Mutating a minibinder against a cyanobacterial universal stress protein

The target is a universal stress protein from Cyanobacteriota: MFFQQILVALNRSPLADRVFDRTLDLVENRPVSLKFLHFIAGPIAGRSPSFGNVGLSPLSPQTSPMPADLLVDRTLTEARQWLETYLEKAKQRGIWAEGECNIGEPGFWICELARKWDVDLIIVGRRGRQGIEEAVLGSVSNYVVHHAPCSVLAIQGKSA

The starting binder has 63 residues: MKEYIIIKFLKIKGKYEKYKILLGLATKEEREELIDALMNDQERFKKLAKDPKYKKVIEKLPN

Backbone model:
């Protein structure tokens, strides 16, 4: 049995480059389908996931052209641009990947998408500190390990 | 990068086994073998995890 459908969660953090680089090392020269996910906690991250659906639809339920709607749109645009820099880096190494950026609870959505796409492997990062890196998981990676429909790889390294 | 840690959770039928993998302590050849097992053959990975050759690189963690 081998991994064919791989889902990778990236957060805008110092860990992102490590998770990305190690992911590419793991999949290099292997015929896998790779998708990168990035989730943002918007100004109202506790709201329903339907508020931050994928892509901006002209039919989105906007109550008004208020700063909150503009802030969400701008934040998603910036997050997508950030994620595109990784997709371009992967392409330069000969590795094709898709990217998706959305607003929502990362752990929940990672598991939902993994089920929907019949994902074989979820790759996440976790922050490590000397003395606590063993057995200790961040909230997102802990949720994913307990709810994922598949195997999970958590990538970490020690802080300098 | 002296330390490159992967924690792998092999989930089968609601159960998992957890491993700590220190790829930075492996030689290039050992890394290639481990990555191939990690990505392509979970049963082979489990055998490598029990192999004394990999004792300082792979540690099975308690659940």
């Amino acid at each position: 049995m081998f991994f064919q459908q791989i889902l990778v969660a990236l957060n805008r953090s110092p860990l992102a480059d490590r998770v990305f680089d190690r992911t590419l090392d793991l999949v290099e020269n292997r015929p896998v389908s790779l998708k990168f996910l990035h989730f943002i906690a918007g100004p109202i991250a506790g709201r329903s996931p339907s508020f931050g659906n994928v892509g901006l639809s002209p039919l989105s339920p906007q109550t008004s052209p208020m700063p909150a709607d503009l802030l969400v749109d701008r934040t998603l645009t910036e997050a997508r641009q950030w994620l595109e820099t990784y997709l371009e880096k992967a392409k330069q190494r000969g590795i094709w990947a898709e990217g998706e950026c959305n607003i929502g609870e990362p752990g929940f959505w990672i598991c939902e998408l993994a089920r929907k796409w019949d994902v074989d492997l979820i790759i996440v990062g976790r922050r490590g500190r000397q003395g606590i890196e063993e057995a200790v998981l961040g909230s997102v990676s802990n949720y994913v390990v307990h709810h994922a429909p598949c195997s999970v790889l958590a990538i970490q390294g020690k802080s300098a | 990068m002296k330390e490159y840690i992967i924690i792998k959770f092999l989930k089968i039928k609601g159960k998992y086994e957890k491993y700590k993998i220190l790829l930075g302590l492996a030689t290039k050849e050992e890394r290639e073998e481990l990555i191939d097992a990690l990505m392509n053959d979970q049963e082979r990975f489990k055998k490598l995890a029990k192999d004394p050759k990999y004792k300082k690189v792979i540690e099975k963690l308690p659940n």

At the starting site, the binder's first helix packs I35 against target L26 and N40 against target F2, while D36 forms a salt bridge with target R30. Binder M39 sits among target F3, L26, R30 and L121, sharing a backbone hydrogen bond with F3.

All structures and binding outcomes here are computed, not measured. Each mutant is made from and compared with the parent, the best design so far.

What would you expect from M39->I in the binder's first helix? Expect much weaker binding. Isoleucine keeps the backbone bond to target F3 and the contact with R30, but loses the packing against F3, L26 and L121. In this parent, the shorter, branched side chain seems unable to match methionine's reach.

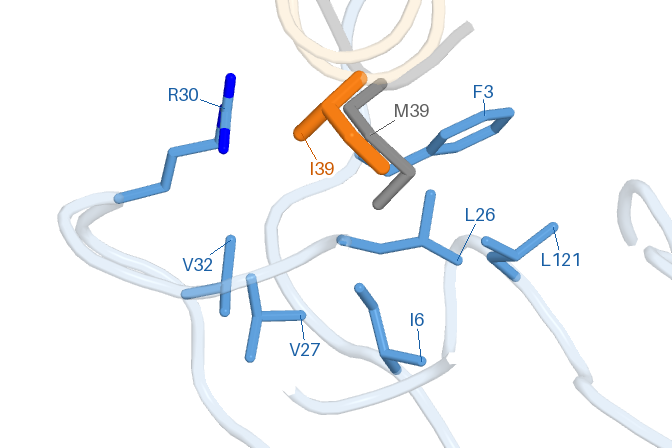
M39->I, with the old side chain gray, the new one orange, and target residues including F3, L26, R30 and L121 blue. Dashes in these pictures mark polar contacts in a single prediction; the text follows the consensus of the predictions, so the two can differ.

Is the mutant with I35->N and M39->I a tighter or a looser binder? Far looser, by prediction. Both original helix residues rest on target L26, and asparagine makes one position polar. The mutant cannot be placed reliably, so its contacts are unknown.

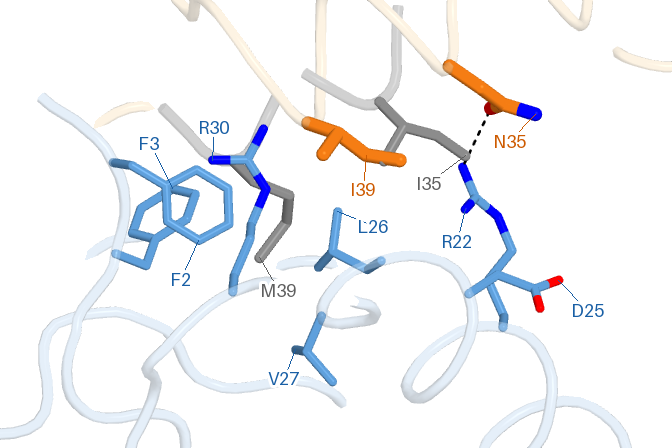
I35->N and M39->I near target F3, R22, D25, L26 and R30.

Is I5->E, in the binder's first strand, going to make binding worse? Yes, it is predicted to be much worse. I5 only grazes target A154 and I155, and the charged replacement yields no dependable model of the complex to explain the loss.

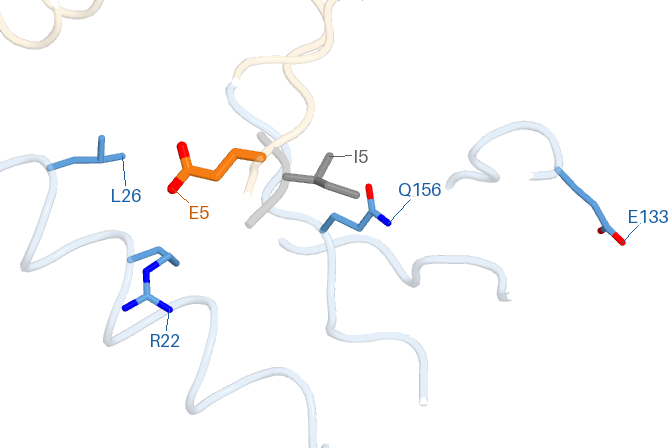
I5->E with target R22, L26, E133 and Q156.

Is binding gained or reduced with M1->V and E3->Q in the binder's opening loop? Predicted binding is greatly reduced. Position 1 has no stable contact either way. E3 brushes target R18 and K158, glutamine brushes only K158, and binder M39 loses target L26. Removing a negative charge near basic residues may matter, though neither mutation is isolated.

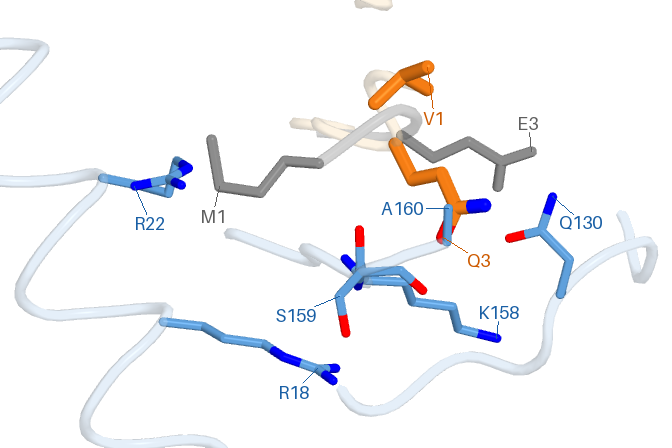
M1->V and E3->Q near target R18, R22 and K158.

Weaker or stronger: the binder with M1->K and I5->V? Weaker, as computed. Position 1 still finds no steady partner, while valine trades light contact with target A154 and I155 for packing against L153. These contacts do not explain the decline.

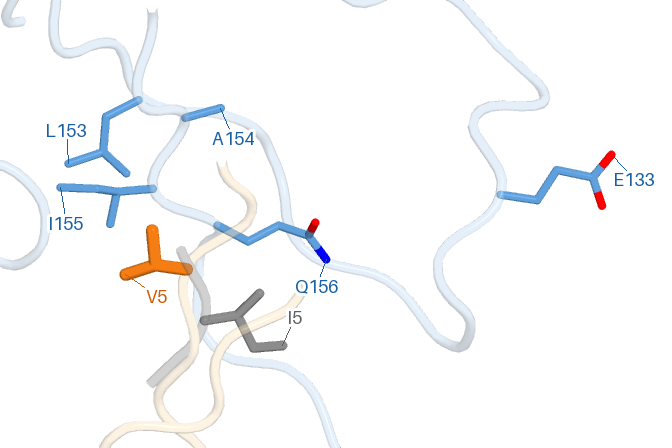
I5->V beside target L153, A154 and I155.

Can the mutant with Y4->Q and I5->Y out-bind the parent? No, it is predicted to fall far short. The original residues, where the binder's opening loop joins its first strand, lightly touch target A154 to Q156. With the aromatic ring moved along by one position, no trustworthy pose emerges, and the cause stays open.

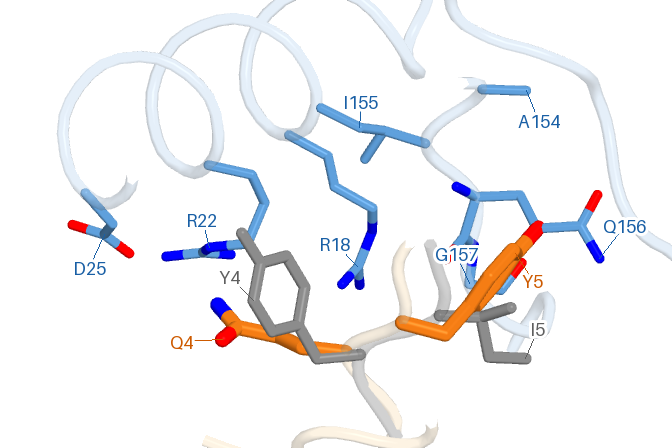
Y4->Q and I5->Y laid onto the parent's pose, near target R18, R22, I155 and Q156.

What would you expect from Y4->H together with K8->R? Expect much weaker binding. In the loop, histidine swaps glancing contact with target I155 and Q156 for a hydrogen bond to R18. In the strand, arginine lies against target L153, where lysine skimmed V152. These apparent gains leave the loss unexplained.

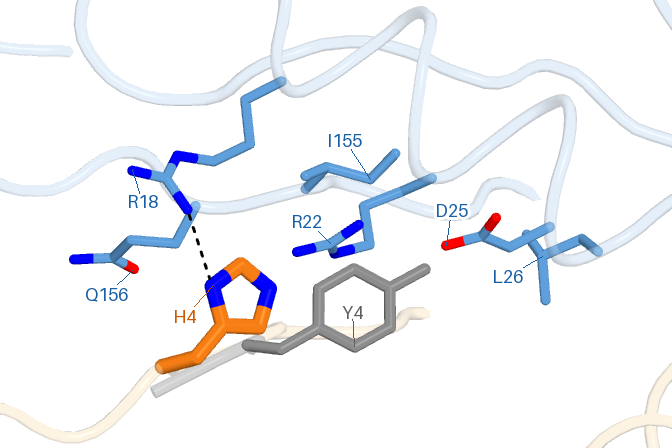
Y4->H with target R18, R22, I155 and Q156.

Does E3->F make a tighter or a looser binder? A far looser one, in the prediction. The loop residue loses its faint contacts with target R18 and K158, and binder M39 again loses target L26. Both replacements of E3 remove its charge, suggesting that an acid suits this basic patch.

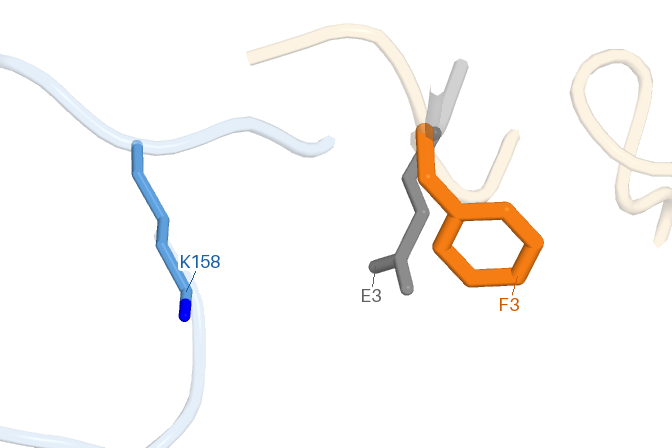
E3->F with target K158.

Is the mutant with K20->L and D41->E going to bind worse? Yes, computed binding is worse. Position 20, in the second strand, has no lasting contact before or after, and loop position 41 gives up a slight touch on target M1. So small a change offers little explanation.

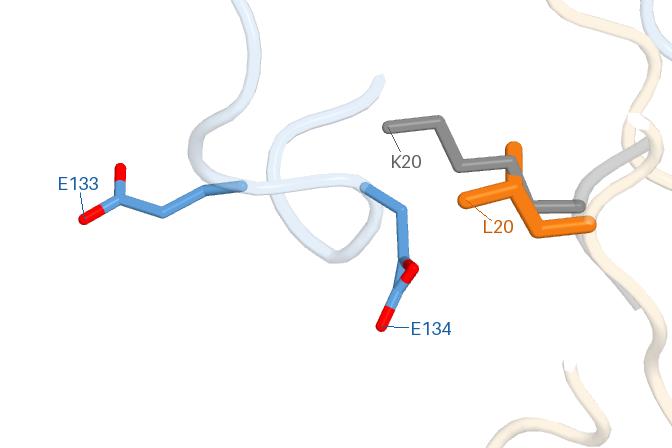
K20->L with target E133 and E134.

Is binding gained or reduced with M39->A? Sharply reduced, as modelled. Alanine still meets target L26 and R30, but loses L121 and both the packing and backbone bond with F3. New contacts from binder I35 to target D25 and binder N40 to target R30 do not compensate. A methyl group probably leaves this hydrophobic pocket underfilled.

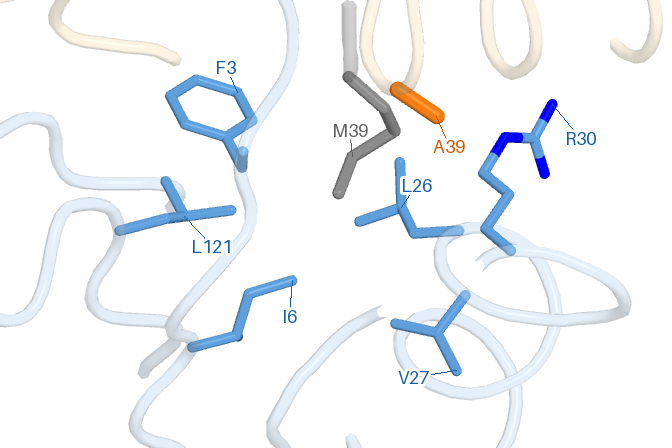
M39->A among target F3, L26, R30 and L121.

Weaker or stronger: the binder with M39->L? It is predicted to be weaker, though less severely than with isoleucine or alanine. Leucine only skims target I6, L26, V27, R30 and L121, and the backbone bond to F3 disappears. Shape appears to matter here as well as hydrophobicity.

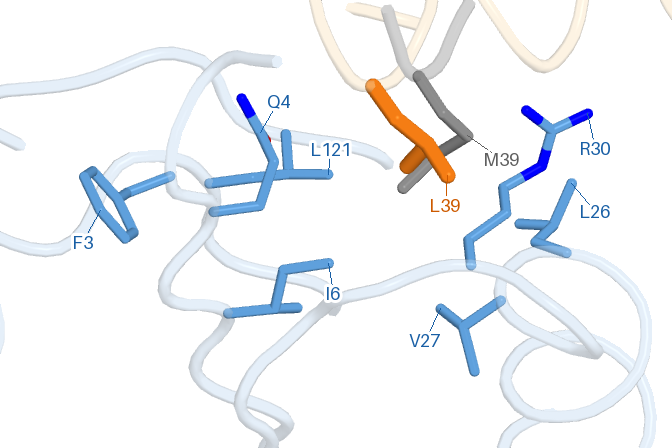
M39->L among target F3, I6, L26, V27, R30 and L121.

Can the mutant with I5->E and L10->K out-bind the parent? Yes, it is predicted to, and it becomes the new parent. Both strand positions previously made only marginal contact. E5 now forms salt bridges with target R18 and R22 and packs against R22 and I155. K10 rests on target C150 and makes a backbone hydrogen bond to S151. Since I5->E alone fares badly, L10->K may help seat the strand so that glutamate reaches the arginines, but it is not tested by itself.

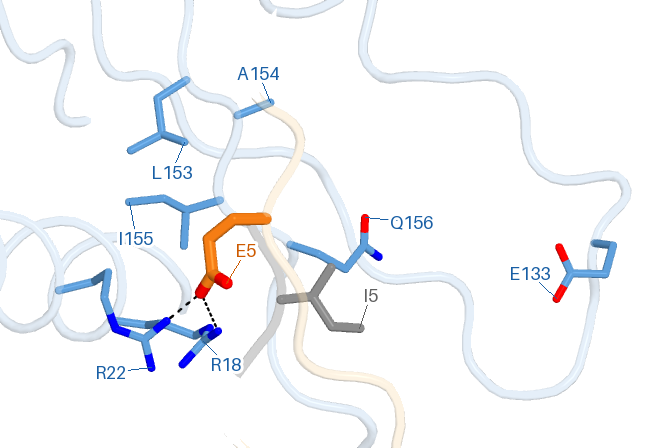
I5->E with target R18, R22 and I155.

What would you expect from L23->W and Q42->F? Expect weaker binding. Loop position 23 lies against target R22 either way. In the second helix, phenylalanine packs against target F2, replacing light contacts with M1, F3 and S151. The pose shifts, with binder M39 gaining a backbone bond to target F2 and binder N40 losing its packing there. Neither mutation can be blamed alone.

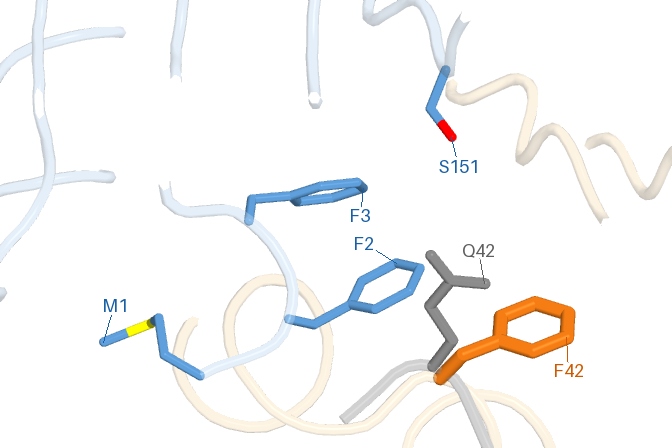
Q42->F beside target M1, F2, F3 and S151.

Relative to the parent, is the K8->Y mutant tighter or looser? Tighter, by prediction, and the mutation is carried forward. Lysine touched target V145 and hydrogen-bonded to the backbones of V145 and V152. Tyrosine instead packs against target F3 and L153, and its ring plausibly suits this hydrophobic surface. As the pose shifts, the backbone bond to target Q156 passes from binder Y4 to E5. Y4 now leans on target R22, while E5 loses its salt bridge there.

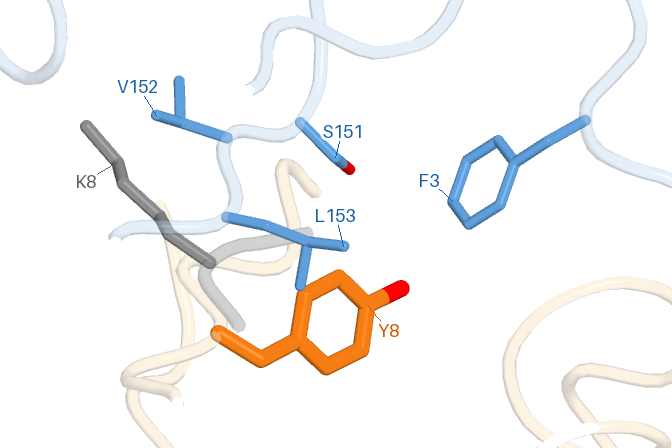
K8->Y, with the old binder laid onto the new pose, near target F3, V152 and L153.

Is this parent going to bind worse with I35->N and M39->I? No, it is predicted to bind better, and both mutations are kept. N35 retains the packing against target L26 and adds hydrogen bonds to R22 and D25, including the D25 backbone. I39 loses target L121 but keeps F3, L26, R30 and the backbone bond. The pose shifts again: binder Y4 leaves target R22 and takes back the Q156 bond from E5, and binder I6 loses target L153. The same pair fares very poorly in the starting binder, so the intervening strand mutations probably position the helix to use it.

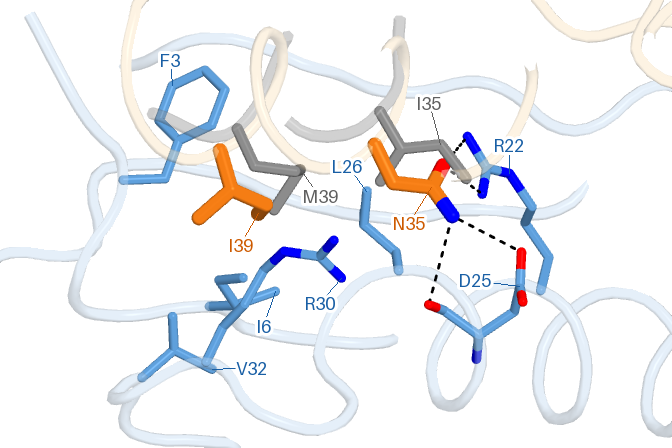
I35->N and M39->I among target F3, R22, D25, L26 and R30.

Is binding gained or reduced with A26->P in a binder loop? Predicted binding is greatly reduced. Alanine has no steady target contact, and the mutant has no reliable placement. Proline restricts the backbone and may distort the loop leading into the first helix, though no contact demonstrates this.

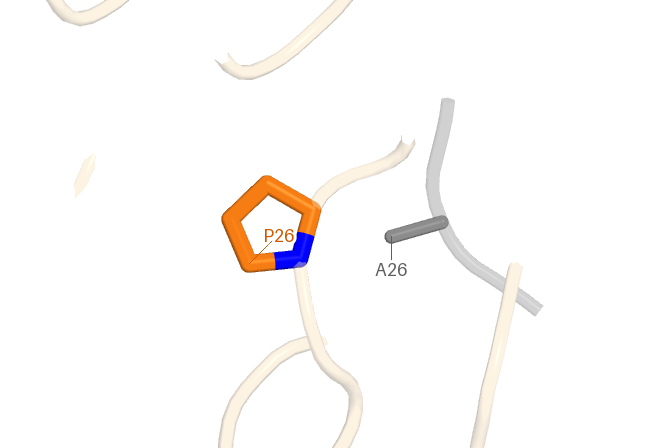
A26->P laid onto the parent's pose, with no target residue close enough to draw.

The best design overall carries I5->E, K8->Y, L10->K, I35->N and M39->I, and is predicted to bind far better than the start. Its sequence is: MKEYEIIYFKKIKGKYEKYKILLGLATKEEREELNDALINDQERFKKLAKDPKYKKVIEKLPN

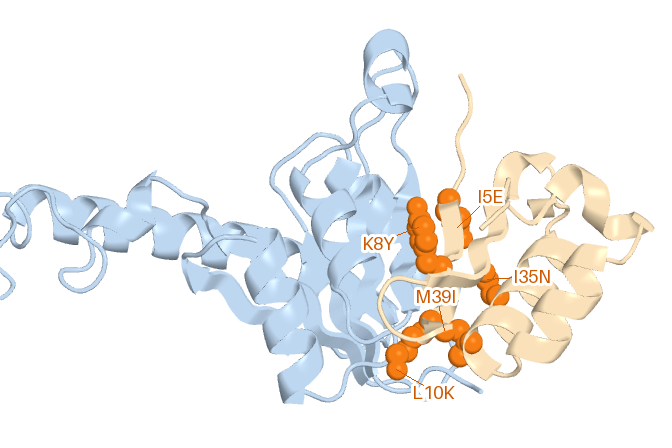
The final complex, with the target pale blue, the binder pale orange and the mutated side chains as orange spheres.

The predictions favor a binder that pairs a strand with target V152 to Q156, using backbone hydrogen bonds from binder positions 4, 6 and 8. Along this stretch they favor glutamates at 3 and 5 facing target R18 and R22, with E5 accompanied by lysine at 10 beside target P149 to S151. They also favor tyrosine at 4 against target Q156, and tyrosine at 8, which in the final pose covers target V145 and V152.

On the first helix, the favored design sets acidic E32 and D36 against target R30, polar N35 against target R22 and D25, and hydrophobic L38 against target L26. Position 39 calls for a substantial hydrophobic side chain that packs against target F3 and L26 and preserves the backbone bond to F3. Methionine serves, while isoleucine is favored only alongside N35 and the altered strand.

The predictions argue against alanine or leucine at binder position 39, losing the acid at 3, and proline at 26. They also warn against judging a mutation in only one background, since its effect can reverse when the rest of the interface changes.